# A Minibinder for a MucBP Domain-Containing Protein

A lysine on a β-strand stood out in the binding site of the target, a MucBP domain-containing protein from Lactiplantibacillus pentosus. Lysine offers a binder both a hydrocarbon stem to lean against and a positive tip to pair with, and the starting design, a 93-residue minibinder, made use of both. The structures and outcomes described here were all predicted by computation, and none was checked in the laboratory.

Target sequence: YAKQIPQPVTASYQDENGQTLKPDVTHTGEIGAAYQTEALEIPGYDLVKTTGNASGVFTKEPQTVVYIYAKQIPQPVTASYQDENGQTLKPDVTHTGEIG

Starting binder sequence: MSEEERFREYKRMFEEIAREFGGVDAETLARAFAEQRPTNPMIIADVVREFLREGKSAEEIADIVKNDPDLWYEAYMRHREAYEREMRRRAAQ

Predicted complex (target, then binder):
């Protein structure tokens, strides 16, 4: 019989527009051996979608895992403010004005 | 944050949602979301509430987040857009 050649599993890390945020990570192994890809913590970004199989086994077919990220949504600081004396400020006052 | 810490936080959140909807397996949801390394639990809670209102079980929702990335992404981004509008509104005050 013909030799079967294992094909890699490639993890890519992209924003919503398909722009690469981190270099691809290529995993190799024998057919039937397990692989595990990892999502990355990317400063300023949240993971919003994963396509493909993040874990599985190597086969004779190449496999791709795509981790898709979106920029983090800035949060107002009002719910976590403390005054100069260390007292916790109320979380809901942000919609009407400044917390003093 | 470790997977175990994510599980505990999600379990607390989903137990509250389970009380709202009755009969929802909060542990199944918490396990699935801790494993998938979710972002922004407030957005996730709103997506899960939408799926529960549609009649999906905890197991079906867990399967969506793991195995149906297009369905998950469509729902998540719709709620993320609403969340972003709310955060911008709060920041402008």
């Amino acid at each position: 019989y013909a030799k079967q050649i294992p094909q890699p599993v490639t993890a890519s890390y992209q924003d919503e527009n398909g722009q690469t945020l981190k270099p691809d990570v290529t995993h190799t192994g024998e057919i039937g051996a397990a692989y595990q890809t990892e999502a990355l913590e990317i400063p300023g970004y949240d993971l919003v979608k994963t396509t493909g199989n993040a874990s599985g086994v190597f086969t004779k077919e190449p496999q791709t895992v795509v981790y898709i990220y979106a920029k983090q949504i800035p949060q107002p600081v009002t719910a976590s403010y403390q005054d100069e004396n260390g007292q916790t400020l109320k979380p809901d006052v942000t919609h009407t004005g400044e917390i003093g | 944050m470790s997977e175990e810490e994510r599980f505990r936080e999600y379990k607390r959140m989903f137990e509250e949602i389970a009380r709202e909807f009755g009969g929802v397996d909060a542990e199944t949801l918490a396990r699935a979301f801790a494993e998938q390394r979710p972002t922004n639990p407030m957005i996730i809670a709103d997506v899960v509430r939408e799926f529960l209102r549609e009649g999906k079980s905890a197991e079906e929702i867990a399967d969506i987040v793991k195995n149906d990335p297009d369905l998950w992404y469509e729902a998540y981004m719709r709620h993320r857009e609403a969340y972003e509008r709310e955060m911008r509104r709060r920041a402008a005050q």

That lysine, Lys49, lay against binder Pro69 and Tyr73 and formed a salt bridge with Asp70, all on helix 5. From the same helix, Tyr73, Tyr76 and Met77 covered target Val48, while Arg80, Tyr83, Glu84 and Met87 gathered around target Ile73. A separate binder loop brought Arg37 to target Glu38, and Thr39 to target Asp46 and Leu47.

Each trial applied one or more swaps to the parent sequence, meaning the best design at that point, and was judged against it.

## Helix 5 along Val48, Lys49 and Ile73

Trial 1 made the swap Y76L in helix 5, and the variant ranked worse. Tyr76 had rested on target Val48, whereas the leucine variant could not be placed on the target with confidence. Leucine is hydrophobic too, so the shorter reach or the loss of a flat ring may have been what mattered.

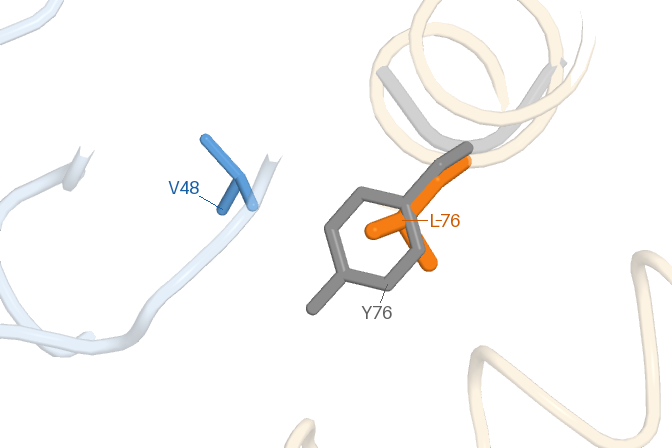
Y76L beside target Val48, with the variant laid onto the parent's pose, the old side chain in gray, the new one in orange and the target residue in blue. Each close-up shows one of several predicted models, with close polar atoms joined by dashes; the description keeps to bonds found in a majority of the models.

In trial 2, Y73H, one helical turn earlier, was predicted to be deleterious. The tyrosine had spanned target Val48 and Lys49, and no reliable complex emerged with histidine. A smaller, more polar ring is probably a poorer cover for a valine and the stem of a lysine.

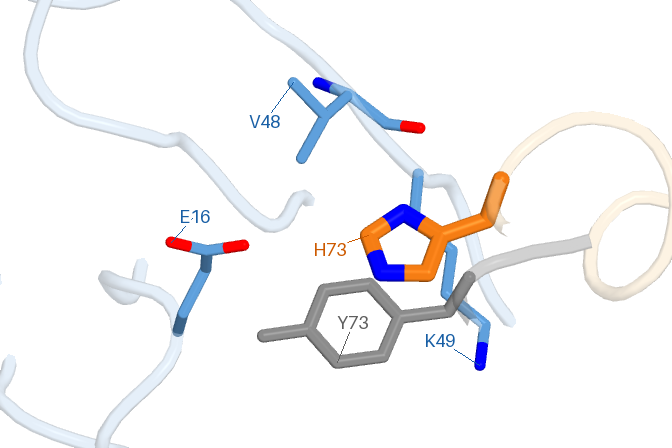
Y73H with target Glu16, Val48 and Lys49.

Trial 3 combined P69I and Y83Q, far apart on helix 5, and the predicted effect was negative. Pro69 had touched target Lys49, while Tyr83 had lain against target Ile73 and hydrogen-bonded to Gln75. The variant's position was uncertain. Glutamine can form hydrogen bonds but lacks an aromatic face, and isoleucine is bulkier than proline, so either swap could have been responsible.

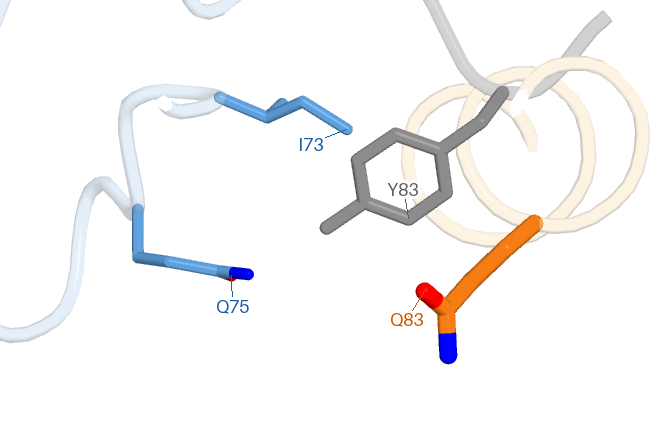
Y83Q with target Ile73 and Gln75.

Trial 4 paired D70R in helix 5 with Q93H at the C-terminus, giving what was expected to be a weaker binder. Asp70 had been the charge partner of target Lys49, whereas Gln93 had made no lasting contact. No dependable arrangement was found for the variant. Placing one positive charge beside another seems the likelier cause, although the swaps were not tested separately.

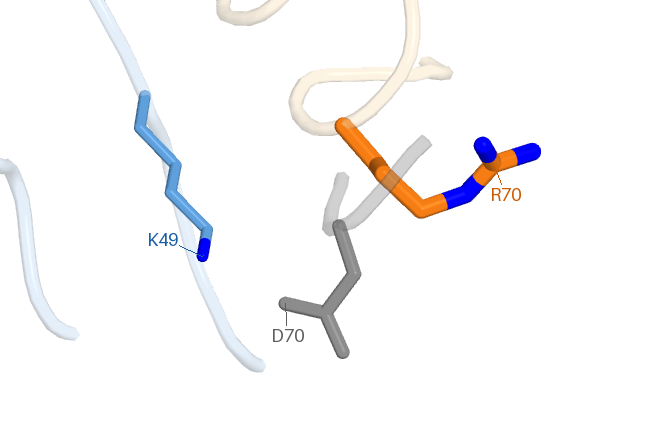
D70R with target Lys49.

The helix 5 swaps Y73K and M87A, made together in trial 5, ranked worse. Tyr73 had covered target Val48 and Lys49, and Met87 had reached target Ile73 and Pro76. The new lysine may have been repelled by Lys49, and alanine offers little surface for packing. With the complex poorly defined, neither explanation could be singled out.

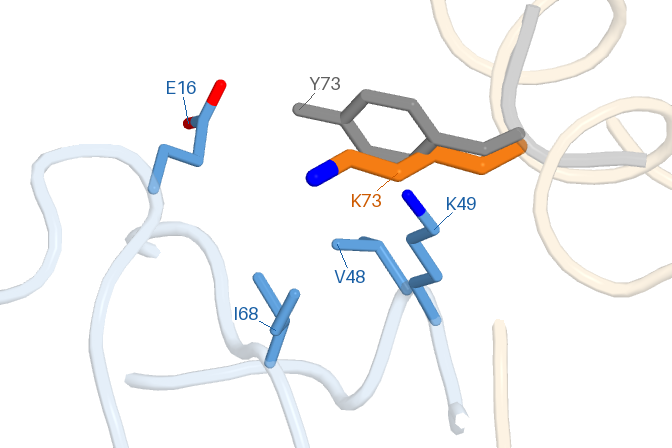
Y73K, overlaid on the parent's pose, with target Glu16, Val48, Lys49 and Ile68.

Trial 6 exchanged charges on adjacent turns of helix 5 through R80E and E84R, and the predicted effect was negative. Both original side chains had leaned on target Ile73, and Arg80 had also hydrogen-bonded to the backbone of target Lys71. The variant kept its net charge but had no trustworthy placement. One possible reason is that glutamate cannot replace arginine as a donor to a backbone carbonyl.

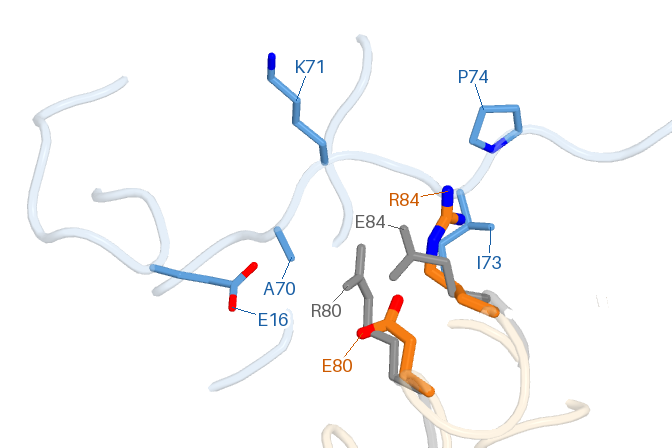
R80E and E84R, overlaid on the parent's pose, with target Glu16, Ala70, Lys71, Ile73 and Pro74.

## The loop beside Asp46 and Leu47

Trial 7, still on the starting design, introduced R37E in the loop after helix 2 and ranked worse. Arg37 had formed a salt bridge with target Glu38, and the reversal left the binding mode unresolved. This part of the target also carries Glu41 and Asp46, so an added carboxylate plausibly met repulsion.

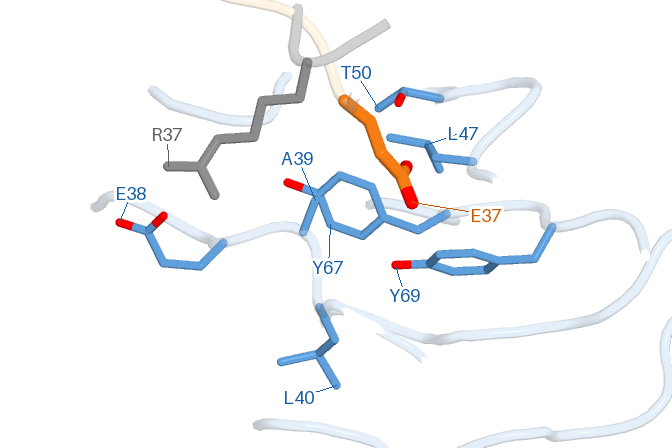
R37E, overlaid on the parent's pose, with target residues including Glu38, Ala39, Leu40 and Leu47.

Trial 8 introduced T39G in the same loop and ranked far better. Thr39 had sat against target Asp46 and Leu47, whereas Gly39 made a backbone-to-backbone hydrogen bond with Leu47. The binder shifted, and its Met87 gained contact with target Gln75. Glycine has no side chain and allows backbone angles that threonine disfavors, which probably let the loop approach the target strand more closely. The T39G design became the parent sequence.

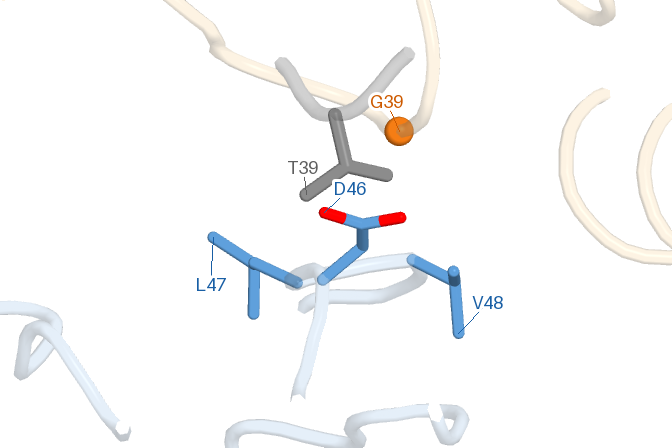
T39G with target Asp46, Leu47 and Val48.

## The patch at Ile73, Gln75 and Pro76

In trial 9, Y83R in helix 5 was predicted to be strongly deleterious. Tyr83 had combined packing against target Ile73 with a hydrogen bond to Gln75, and the arginine variant found no convincing fit. Tyrosine's rigid ring and hydroxyl appear to suit this mixed nonpolar and polar surface better than a flexible, charged chain does.

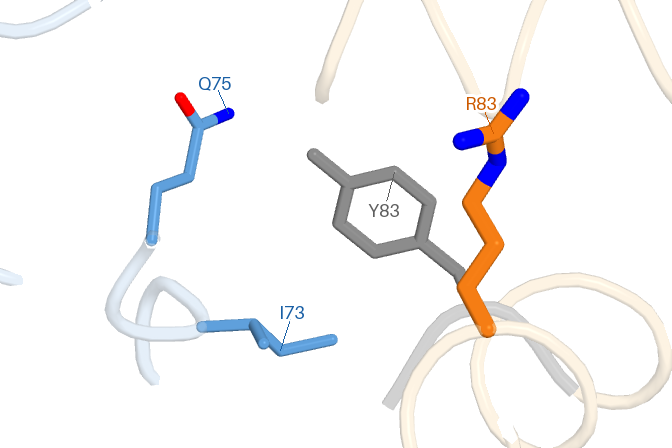
Y83R, overlaid on the parent's pose, with target Ile73 and Gln75.

One turn further along, M87A in trial 10 was expected to give a much weaker binder. Met87 had stretched across target Ile73, Gln75 and Pro76, and with alanine the complex could not be modelled reliably. A methyl group was presumably too short to cover that surface. Unlike trial 5, this trial isolated the cost of removing the methionine.

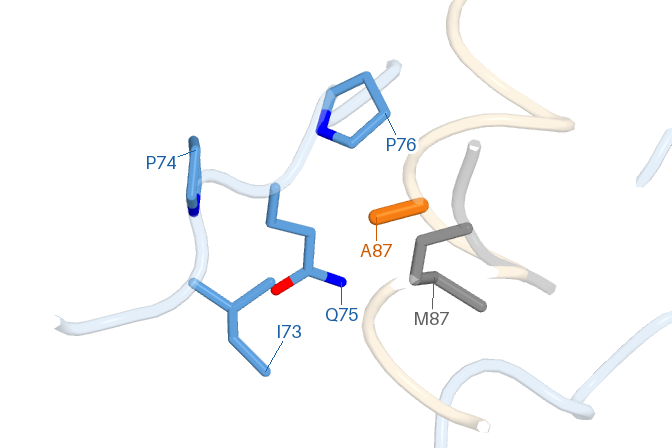
M87A with target Ile73, Pro74, Gln75 and Pro76.

Trial 11 put Y83R and M87A together, and the variant ranked far worse. Both original residues had contacted target Ile73 and Gln75, and without them the binder again lacked a settled position. Any room freed by alanine evidently did not rescue the arginine.

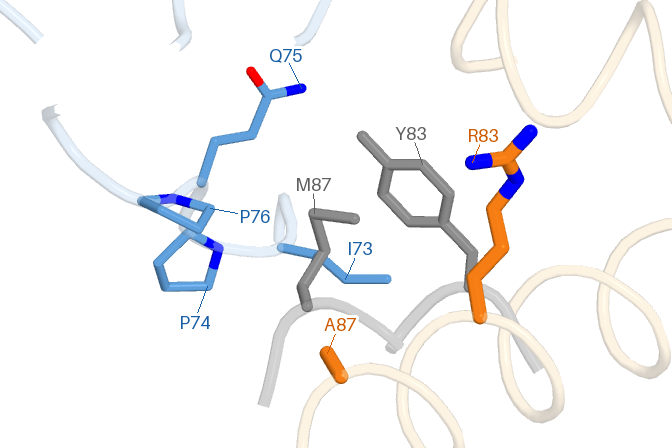
M87A and Y83R, overlaid on the parent's pose, with target Ile73, Pro74, Gln75 and Pro76.

## The loop's flanking helices and helix 5

The swap in trial 12 was P41K in helix 3, and its predicted effect was strongly negative. Pro41 had no persistent target contact in the parent sequence, and the variant could not be confidently positioned, so contacts did not explain the result. Proline restricts the backbone and may have helped to shape the preceding loop.

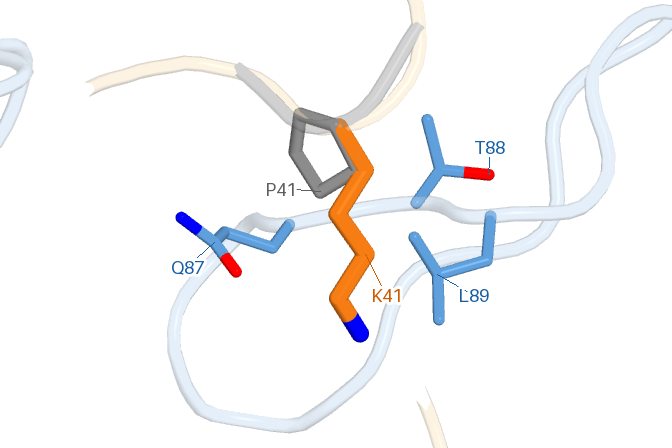
P41K, overlaid on the parent's pose, with target Gln87, Thr88 and Leu89.

Trial 13 joined Q36H in helix 2 to Y83R and ranked worse. His36 only grazed target Leu47, as Gln36 had. Arg83 still lay against target Ile73 but lacked the hydrogen bond to Gln75, and as the binder moved, its Met87 came away from Ile73. The penalty was smaller than for Y83R alone, and the model suggested that arginine could do only part of the tyrosine's job.

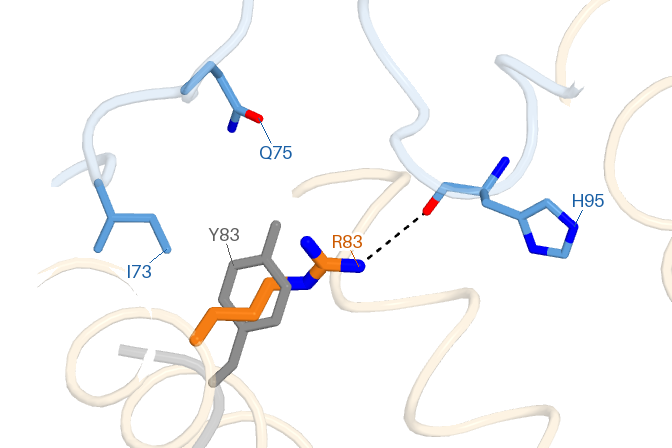
Y83R with target Ile73, Gln75 and His95.

With Y76L and Y83R, the design in trial 14 was expected to be a far weaker binder. The swaps took from helix 5 the rings that had met target Val48 and Ile73, along with the hydroxyl available to Gln75, and no clear binding mode remained. This agreed with the behavior of each swap alone.

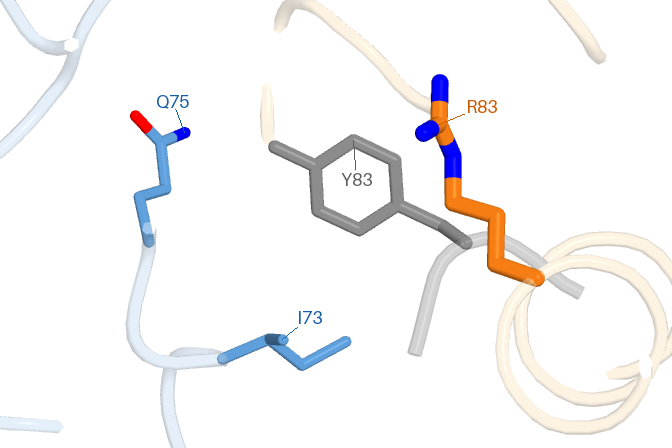
Y83R from this pair of swaps, overlaid on the parent's pose, with target Ile73 and Gln75.

Trial 15 combined Q36H with A62Y in helix 4, and the pair was predicted to be deleterious. Binder position 36 stayed in marginal contact with target Leu47, and neither alanine nor tyrosine at 62 engaged the target consistently. The binder nevertheless shifted: Arg80 gained a salt bridge with target Glu16, while Met87 lost target Ile73 and Gln75. The added charge pair may have been worth less than the lost packing.

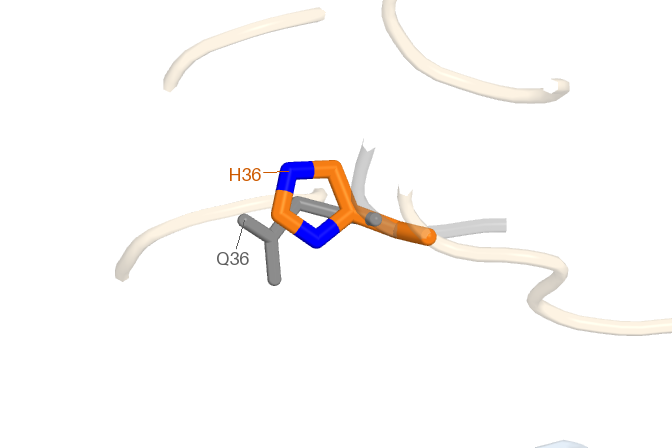
Q36H, with no target residue near enough to be drawn.

## The loop facing Glu41, Asp46 and Leu47

Trial 16 combined R37G in the loop with V65M in helix 4, and the pair was predicted to be strongly beneficial. In the T39G parent sequence, Arg37 had formed a salt bridge with target Glu41, whereas Gly37 merely brushed target Ala39 and Leu47. Position 65 made no stable target contact before or after.

The binder settled differently, however. Target Glu41 now formed a salt bridge with binder Arg6 and a hydrogen bond with the backbone of Met1. Binder Gln36 packed against target Leu47, although Gly39 lost its hydrogen bond to that residue. A second glycine may have freed the loop to rearrange without adding the negative charge of R37E, but an indirect contribution from Met65 could not be excluded. Both swaps passed into the parent sequence.

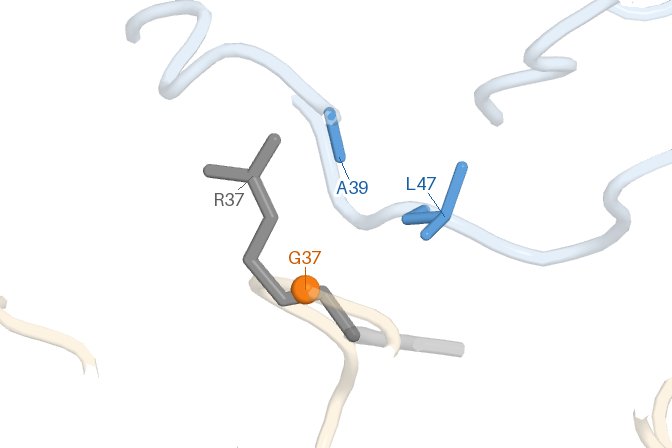
R37G with target Ala39 and Leu47, the old binder laid onto the new pose.

In trial 17, the loop swap N40H ranked worse. Asn40 had made only glancing contact with target Asp46, whereas His40 packed against it and the binder shifted. The added contact did not explain the decline, though the larger ring may have disturbed the loop's fit. Asn40 was retained.

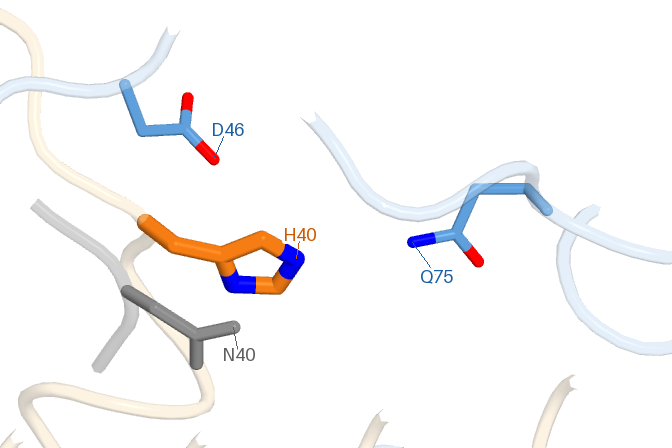
N40H with target Asp46 and Gln75.

## The interface as a whole

The best design came from trial 16 and carried R37G, T39G and V65M. It ranked far better than the starting design, and its interface was predicted with confidence.

Final binder sequence: MSEEERFREYKRMFEEIAREFGGVDAETLARAFAEQGPGNPMIIADVVREFLREGKSAEEIADIMKNDPDLWYEAYMRHREAYEREMRRRAAQ

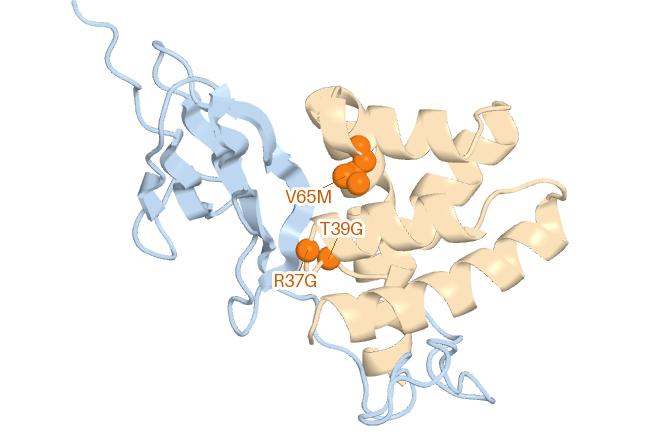
The whole final complex, with the target in pale blue, the binder in pale orange and the side chains that differ from the start as orange spheres.

The predictions favored a binder that laid large side chains from helix 5 across the target's nonpolar patches. Tyrosines at 73 and 76 suited target Val48, a tyrosine at 83 served both target Ile73 and Gln75, and a long, nonpolar methionine at 87 reached target Ile73 and Pro76. An acid at 70 for target Lys49 and an arginine at 80 for the Lys71 backbone also appeared worth keeping, although these were changed only in paired swaps.

Beside target Leu47, the models preferred a loop with little bulk: glycine at 39 and, in company with Met65, glycine at 37. In the final design, binder Pro38 lay against target Glu41 and Leu47 and supplied the backbone hydrogen bond to Leu47, while Arg6 paired with Glu41. Binder Pro41 and Met42 met target Leu89 and Tyr81, respectively.

The predictions argued against replacing those tyrosines with smaller or charged residues, shortening Met87, or exchanging Pro41 for lysine. They also disfavored histidine at binder position 40 and any swap tested that set like charges face to face across the interface.